# Mutating an antibody Fv against a bacterial toxin

The target is a bacterial toxin, possibly a single domain of it: MCATLYSMKPINWNSTKNQQLISERGISFEDIVFYLQQGALLDDTEHPNSDKYPNQRVFVINIDDYAYLVPYVENQKEIFLKTVIPSRKATKQYLGES

The starting Fv, numbered sequentially along each chain: VH: QVQLQESGPGLVKPSETLSLTCTVSGGAGLIRLGIWGWIRQPPGKGLEWIGSILSGESTNYNPSLKSRVTISVDTSKNQFSLKMNSMTAADTAVYYCARAARIRTRSSRGPPHIVILYWGQGTLVTVSS VL: QSALTQPPSVSGAPGQRVAISCTGSSANIGAGYGVHWYQQLPRTAPKLLIYGNDKRYSGVPDRFSGSQSGTSASLVITGLQPEDEADYFCQSFDSSLNEIVFGTGTKVTVL

The predicted pose of the binder on its target:
């Protein structure tokens, strides 16, 4: 599956993983692209386990006052989204406690 | 963490064009994603929003400044810039670049909030004859 | 032109409580765009303190709290400390202007 942001590399993902995310968490990679386009990106950081995932980065995205981590890889051709993870730690770090 | 750094001339002559650049580092690798803006503060005074660019394309300018302002993005350098024409002494201020985000609350039927998350250090621009 | 209105200054002794009002209109705070607060220490850039009316940003002490009602909002500092001496700005979005709007700013002085 593929979606494109203006003048960007295509954003791609595994279609089976997308179906899992929809069924298990009610969120799709298409939703992630929409949130990115709407300015909901809080941060774009190196993967915390860079030894195991040396070429992965993480989008940190605000969805309904909660932070989601979206690990991805980037090469010359594309941005490839790996998964979507709700994170209490990231919510505290980027949005704070109320 | 995201870091923002303004660069450009500190002194501009009246009627000339101000050109400032904001260099983004520290985890914001895709500058075309998100909301990037410029804010100014005359010495000893309050904050004024100049404008923003959303997702590298959609601009929104303060109506009082719109005729003189252009905000653009250079993704290859991970930078965004401000150009402001026809500078006058009234434009003397500290200029900040900034990163904002839309935050949508679960409990609210209201619109998403636009919140300024990160600010640059600021750079003083003096307009002097 | 349409700024959110704040008192120019407030003061308190260490340990006391101070409150800063932020008054808007039906086009901004009253339309549900939320109120966000920034602290500006002397000769530094502002930084986010409170967002979404009442949510403390990461690292902000719990002596800072915010609230919103109608077209107005308030920032409260309890247990006032000398390091809280700064300028404080509220911020919202105005639908009629289609832009971010800032408050006029409040200087907090610790006596």
């Amino acid at each position: 599956m593929c979606a494109t942001l203006y003048s960007m590399k295509p954003i791609n993902w595994n279609s089976t993983k997308n179906q899992q995310l929809i069924s298990e968490r009610g969120i799709s990679f298409e939703d992630i692209v929409f949130y990115l386009q709407q300015g909901a990106l809080l941060d774009d950081t190196e993967h915390p386990n860079s030894d195991k995932y040396p070429n992965q980065r993480v989008f940190v995205i605000n969805i309904d006052d909660y932070a989601y981590l979206v690990p991805y890889v980037e090469n010359q051709k594309e941005i490839f989204l790996k998964t979507v993870i709700p994170s209490r730690k990231a919510t505290k770090q980027y949005l704070g406690e109320s | 963490q995201v870091q923002l750094q303004e660069s450009g001339p500190g002194l501009v002559k009246p009627s000339e064009t101000l050109s400032l650049t904001c260099t983004v580092s520290g985890g914001a690798g895709l500058i075309r994603l998100g909301i990037w803006g410029w804010i100014r503060q005359p010495p000893g005074k309050g904050l004024e929003w100049i404008g923003s660019i959303l997702s590298g394309e959609s601009t929104n300018y303060n109506p009082s400044l719109k005729s003189r302002v252009t905000i653009s993005v250079d993704t290859s350098k991970n930078q965004f810039s401000l150009k402001m024409n026809s500078m006058t002494a009234a434009d003397t201020a500290v200029y900040y670049c900034a990163r904002a985000a839309r935050i949508r609350t679960r409990s609210s039927r209201g619109p998403p909030h636009i919140v300024i998350l990160y600010w640059g250090q600021g750079t003083l621009v003096t307009v002097s004859s | 032109q349409s700024a959110l209105t704040q008192p120019p200054s407030v003061s308190g002794a260490p340990g006391q409580r101070v409150a800063i009002s932020c008054t808007g209109s039906s086009a901004n705070i009253g339309a549900g765009y939320g109120v966000h607060w920034y602290q500006q220490l002397p000769r530094t850039a502002p930084k986010l303190l409170i967002y979404g009316n009442d949510k403390r940003y990461s690292g902000v002490p719990d002596r800072f709290s915010g609230s919103q009602s109608g077209t107005s909002a308030s920032l409260v500092i309890t247990g006032l400390q000398p390091e809280d001496e700064a300028d404080y700005f509220c911020q919202s979005f105005d639908s009629s202007l289609n832009e971010i709007v800032f408050g006029t700013g409040t200087k907090v002085t610790v006596l």

Every structure and effect here is computed rather than measured, from comparisons of predicted interfaces.

## Heavy P112L

The heavy P112L mutant is predicted to lose affinity against the starting design, our first running best. Heavy P112, in CDR-H3, has no stable contact with the target, yet with leucine the complex cannot be modelled reliably. Contacts do not explain this; proline's rigid ring may help shape the loop.

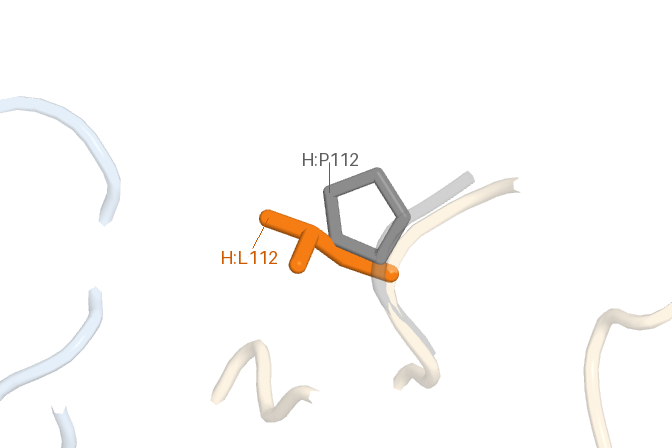
Heavy P112L, with the old side chain gray and the new one orange; target residues, blue in the close-ups, are too distant to appear. Only one of the repeated predictions is pictured each time, with dashes for its possible hydrogen bonds; the text goes by what most predictions agree on, which may be fewer bonds.

## Heavy G27L and light R56T

The binder bearing heavy G27L and light R56T underperforms the running best in prediction. Both original residues make backbone-to-backbone hydrogen bonds: heavy G27 in CDR-H1 with target D44 and T45, and light R56 in CDR-L2 with target E97. Side chains can disturb such bonds by changing backbone shape, but the mutant's placement is too uncertain to tell.

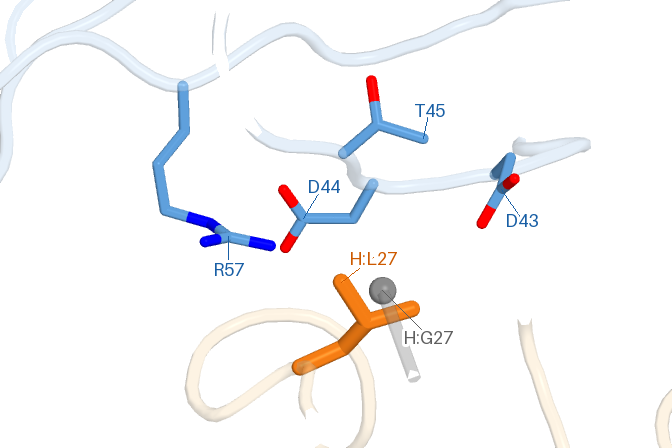
Heavy G27L beside target D43, D44, T45 and R57.

## Heavy L54Y

With heavy L54Y, the predicted hold on the target is looser. Heavy L54, in CDR-H2, only grazes target Q37 and G39, and the tyrosine mutant finds no dependable binding position. The leucine may help support neighbouring loops in a way that a larger ring cannot.

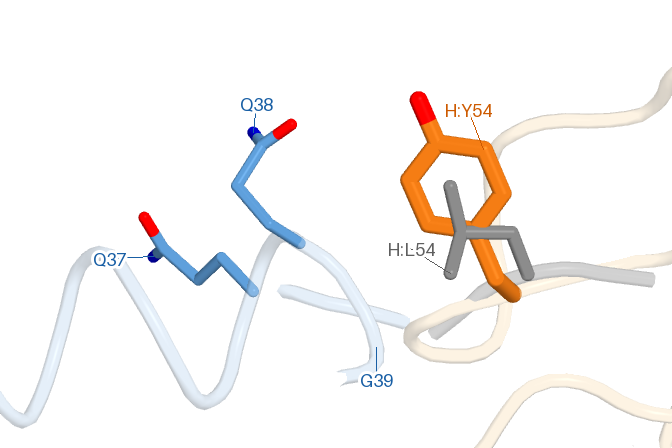
Heavy L54Y near target Q37, Q38 and G39.

## Heavy G27S and G34Q

The heavy G27S, G34Q variant loses predicted affinity. In CDR-H1, heavy G27 bonds to the backbone of target D44 and T45, while heavy G34 brushes target G39. The mutant's docking is uncertain. Glycine permits backbone angles that other residues resist, which could explain both setbacks involving heavy position 27, though neither isolates it.

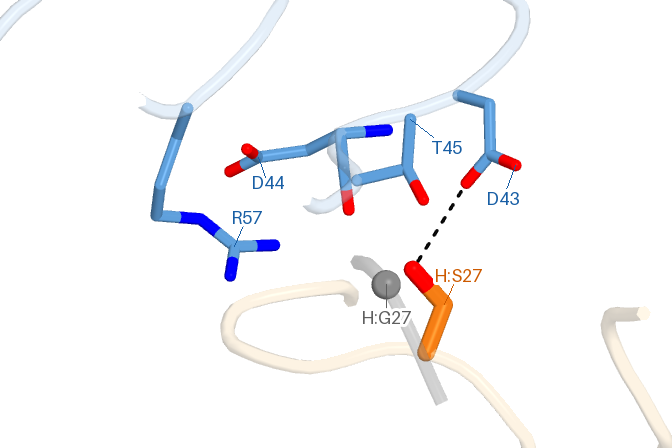
Heavy G27S beside target D43, D44, T45 and R57.

## Heavy L54P, heavy R102Y and light K55P

The binder bearing heavy L54P, heavy R102Y and light K55P is predicted to underperform the running best. Besides changing the lightly engaged heavy L54, it replaces two well-connected residues. Heavy R102, in CDR-H3, hydrogen-bonds to target Q38 and G39; light K55, in CDR-L2, forms a salt bridge with target D65 and rests against target S98. No reliable complex emerges. Lost polar contacts and proline's backbone restrictions are both plausible causes.

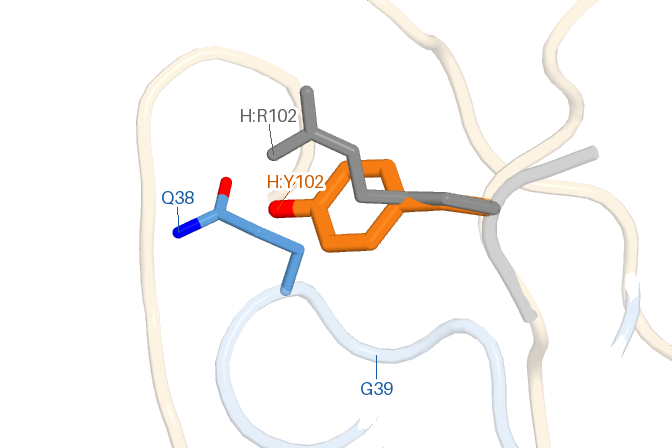
Heavy R102Y, laid onto the earlier design's pose, with target Q38 and G39.

## Heavy A101H and light Y51V

Heavy A101H with light Y51V loosens the modelled hold. Heavy A101, in CDR-H3, lightly contacts target G39, L41 and L42. Light Y51, a framework residue, lies against target L95 and hydrogen-bonds to its backbone and to target D65. The mutant cannot be placed with confidence. Histidine may be too large or polar for its site, or valine too short to reach target L95.

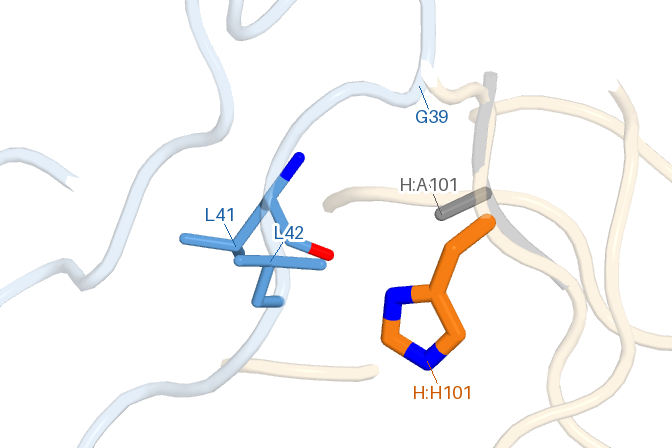
Heavy A101H near target G39, L41 and L42.

## Heavy L30R, L33F and I103E

The heavy L30R, L33F, I103E variant is expected to lose affinity. In CDR-H1, heavy L30 contacts target F59 and bonds through its backbone to target D44, while heavy L33 nestles among target L5, M8, L41 and F59. Heavy I103, in CDR-H3, meets target N62. The new arrangement is unresolved, but adding charge and bulk beside that hydrophobic patch could be costly.

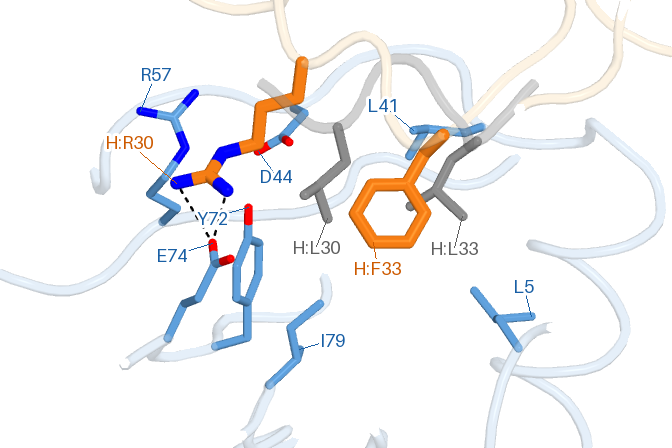
Heavy L33F and L30R with target residues including L5, L41, D44 and R57.

## Heavy L30Y, G34A and L117F

The binder bearing heavy L30Y, G34A and L117F falls below the running best in prediction. Heavy L30 sits by target D44 and F59, heavy G34 by target G39, and heavy L117, in CDR-H3, against target L42. Every replacement is larger, so crowding is possible, but without a trustworthy complex we cannot say where.

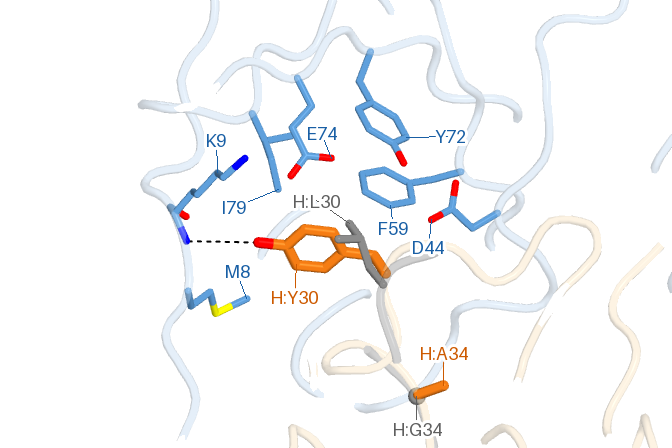
Heavy L30Y and G34A with target residues including M8, D44 and F59.

## Heavy G29N, heavy A101V and light F93Y

With heavy G29N, heavy A101V and light F93Y, the predicted hold is much tighter, and this mutant becomes the running best. Heavy G29, in CDR-H1, only skimmed target D44 and R57. Asparagine lies against target M8, bonds through its backbone to target D44, and hydrogen-bonds to target Y72 and E74, partners suited to an amide that both donates and accepts. Heavy V101 presses against target A40, while light position 93, in CDR-L3, makes no lasting contact before or after.

Elsewhere, heavy R32 gains a bond to the backbone of target S7, heavy I35 leaves target G39, and heavy R104 loses its backbone bond to target D64. The two heavy mutations are the likelier contributors, though none is tested alone.

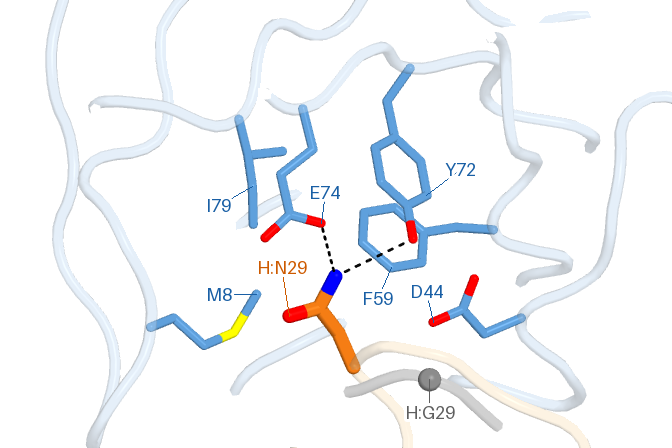
Heavy G29N among target M8, D44, F59, Y72, E74 and I79.

## Heavy N29L, heavy I103M and light Y57R

The heavy N29L, heavy I103M, light Y57R variant loses a great deal of predicted affinity and has no dependable docking. Leucine resembles asparagine in size but cannot make its side-chain bonds to target Y72 and E74. That is a likely cost, although heavy I103 against target N62 and light Y57, in CDR-L2 near target Y94, L95 and G96, change too.

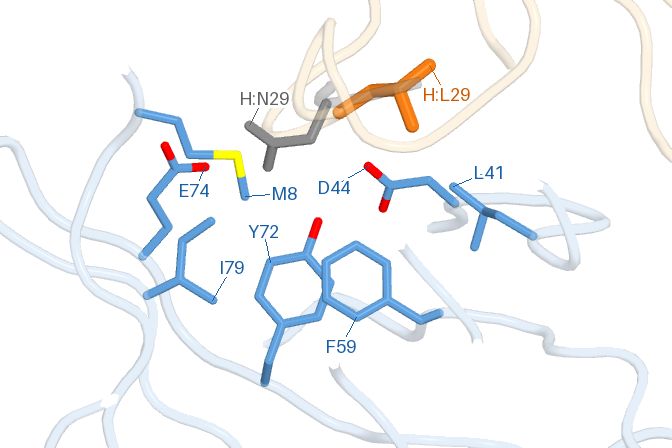
Heavy N29L with target residues including M8, D44, Y72 and E74.

## Heavy L117Y

The binder bearing heavy L117Y is predicted to outperform the running best and takes its place. The leucine by now only grazes target L42. Tyrosine sets its ring against that residue and hydrogen-bonds to the backbone of target Y94, a bond the phenylalanine tried earlier could not supply. Light S58 also settles against target Q93, while light K55 loses its salt bridge with target D65. This lone mutation earns the credit, probably by pairing a hydrophobic ring with a well-placed hydroxyl.

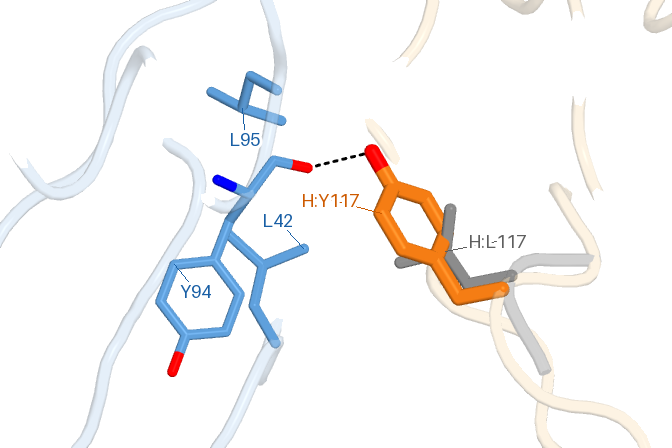
Heavy L117Y with target L42, Y94 and L95.

## Heavy I103L, heavy V115I and light Y57F

Heavy I103L, heavy V115I and light Y57F together loosen the predicted hold. The binder shifts: heavy position 103 moves from target N62 to target D31, F34 and Y35, and light position 57 from target Y94 to target F34 and Q38. Heavy position 115, in CDR-H3, stays out of steady contact. Heavy A28 loses target D44 and R57, and heavy R32 its bond to target S7. Even conservative substitutions can apparently unseat the interface.

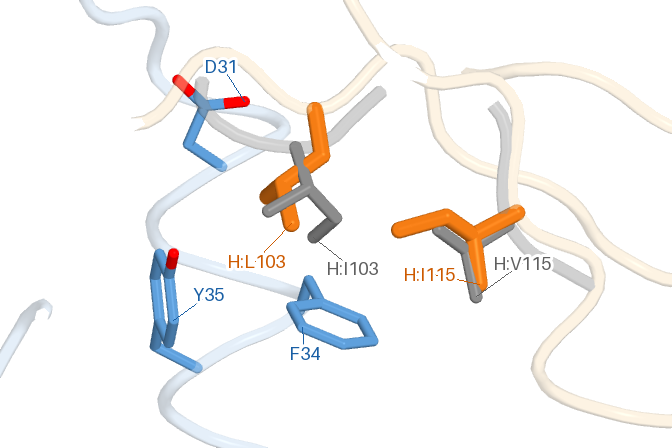
Heavy I103L and V115I with target D31, F34 and Y35, the old binder laid onto the new pose.

## Light V35A

The light V35A variant roughly keeps its predicted affinity and is not carried forward. Neither side chain at this CDR-L1 position contacts the target consistently. A hydrogen bond appears between heavy T75 and target S7, with no evident benefit.

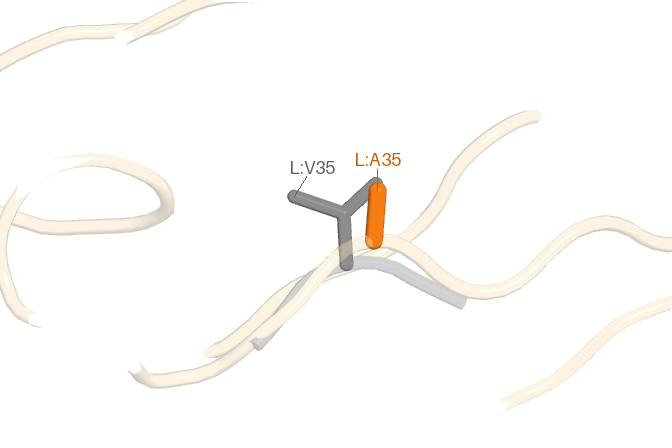
Light V35A, with no target residue near enough to draw.

## Heavy R104K and light S58Y

The binder bearing heavy R104K and light S58Y badly underperforms the running best in prediction. Heavy R104, in CDR-H3, leans on target Y35 and bonds through its backbone to target N62, D64 and D65. Light S58, in CDR-L2, sits against target Q93. The mutant's position is uncertain. Lysine preserves charge but lacks arginine's flat end group, and tyrosine may crowd the serine's site.

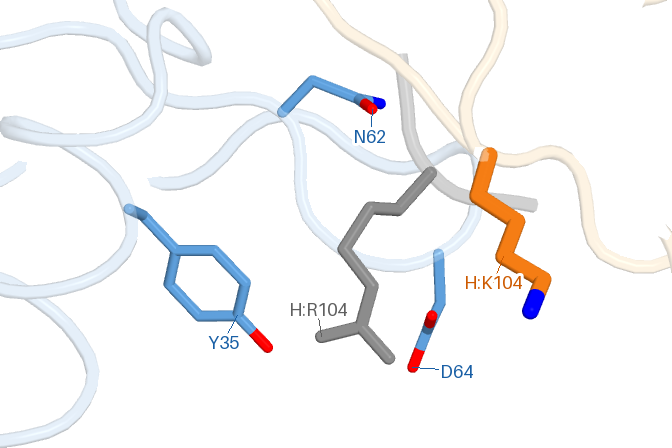
Heavy R104K, laid onto the earlier design's pose, with target Y35, N62 and D64.

## Heavy R102S and R104N

With heavy R102S and R104N, the computed hold is looser. Heavy S102 keeps the backbone bond to target G39 but gives up the arginine's contacts with target Q38. Heavy N104 retains target Y35, N62 and D64 but loses the backbone bond to target D65, as does heavy R106. Shorter, neutral side chains seem to preserve only part of this polar network.

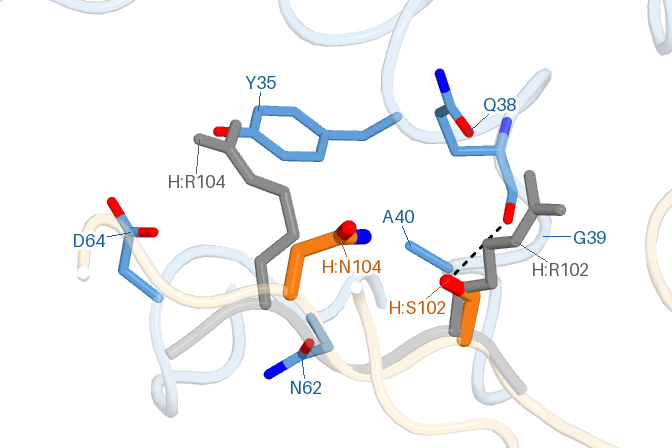
Heavy R104N and R102S with target Y35, Q38, G39, A40, N62 and D64.

## Heavy V101W and light D54F

The heavy V101W, light D54F variant suffers a large loss of predicted affinity, with no credible complex. Heavy V101 fits against target A40 and L42, whereas light D54, in CDR-L2, just brushes target S98. Tryptophan may overfill the valine's site. That would agree with the histidine result, though both came with other mutations.

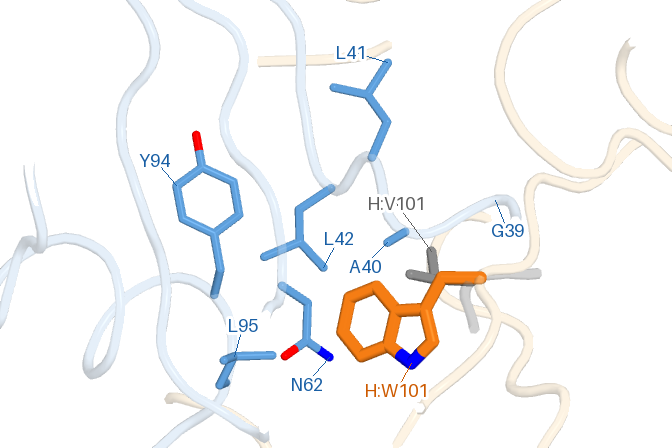
Heavy V101W with target residues including A40, L41 and L42.

## Heavy R32Q, R99M and Y117M

The binder bearing heavy R32Q, R99M and Y117M is predicted to fall far below the running best. Each original side chain hydrogen-bonds to target backbone: heavy R32 in CDR-H1 to target S7, heavy R99 in CDR-H3 to target L41, and heavy Y117 to target Y94. Methionine is a poor substitute for such donors, and glutamine has less reach than arginine. These losses are inferred, since the mutant cannot be reliably placed.

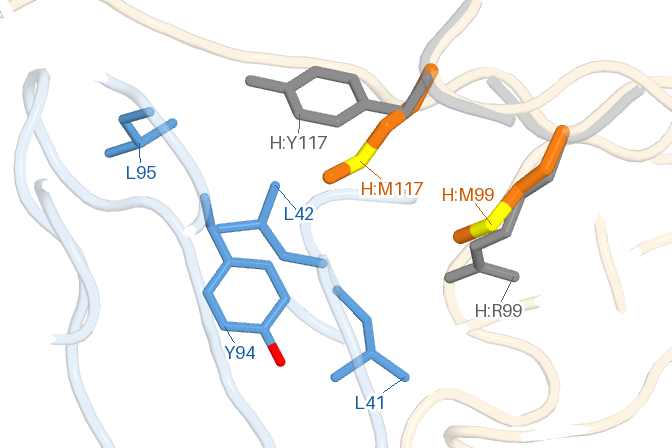
Heavy Y117M and R99M, laid onto the earlier design's pose, with target L41, L42, Y94 and L95.

## Heavy S55G and light Y51L

Heavy S55G with light Y51L makes the predicted hold much tighter, giving a new running best. Heavy S55, in CDR-H2, skimmed target Y6 and Q37; glycine skims only the former. Light L51 stays against target L95 but gives up tyrosine's bond to its backbone. Heavy T75 now rests on target S7, and light K55 on target G96. Leucine may fit where the shorter valine did not, or glycine may relax its loop; the contacts do not settle which matters.

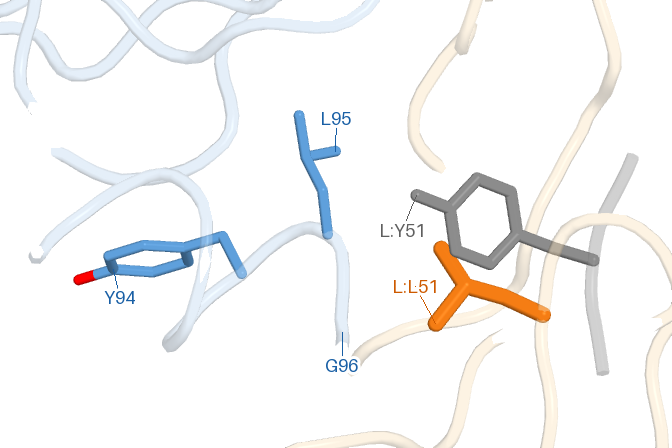
Light Y51L with target Y94, L95 and G96.

## The resulting design

The overall best carries heavy G29N, S55G, A101V and L117Y, plus light Y51L and F93Y. It is predicted to bind far better than the start, with a confidently modelled interface.

Its sequence is: VH: QVQLQESGPGLVKPSETLSLTCTVSGGANLIRLGIWGWIRQPPGKGLEWIGSILGGESTNYNPSLKSRVTISVDTSKNQFSLKMNSMTAADTAVYYCARAVRIRTRSSRGPPHIVIYYWGQGTLVTVSS VL: QSALTQPPSVSGAPGQRVAISCTGSSANIGAGYGVHWYQQLPRTAPKLLILGNDKRYSGVPDRFSGSQSGTSASLVITGLQPEDEADYFCQSYDSSLNEIVFGTGTKVTVL

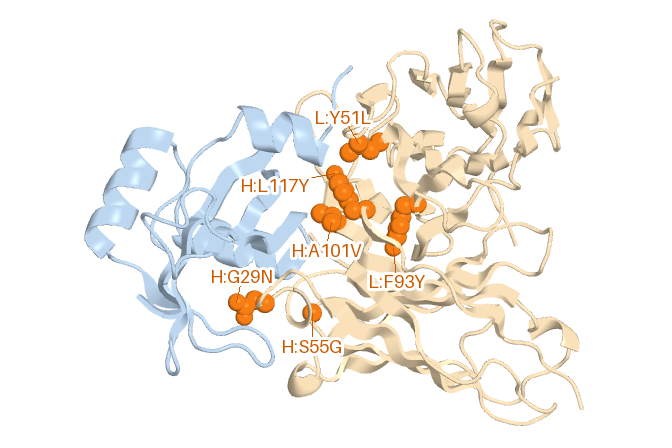
The final complex, target pale blue and binder pale orange, with side chains that differ from the start as orange spheres.

## What this target wants from a binder

The predictions favor hydrophobic contact reinforced by hydrogen bonds, many to the target's backbone. In CDR-H1, they favor an amide at heavy 29 facing target Y72 and E74, arginine at heavy 32 reaching target S7, and leucine at heavy 33 against target M8, L36, L41 and F59.

In CDR-H3, they favor a compact hydrophobic residue at heavy 101 against target A40, L41 and L42, isoleucine at heavy 103, and arginines at heavy 99, 102 and 104, engaging target L41, Q38 and N62 respectively. Tyrosines at heavy 117 and 118 bond to the backbone of target Y94 and L42. The light chain covers the target's C-terminal end, with leucine at light 51 against target L95 and light residues 55 to 58 along target Q93 to S98.

The predictions argue against bulky rings at heavy 54 or 101, removing those hydrogen-bond donors, and replacing heavy G27 or P112. Only heavy L117Y is shown to help on its own, and most other preferences are inferred from combined mutations.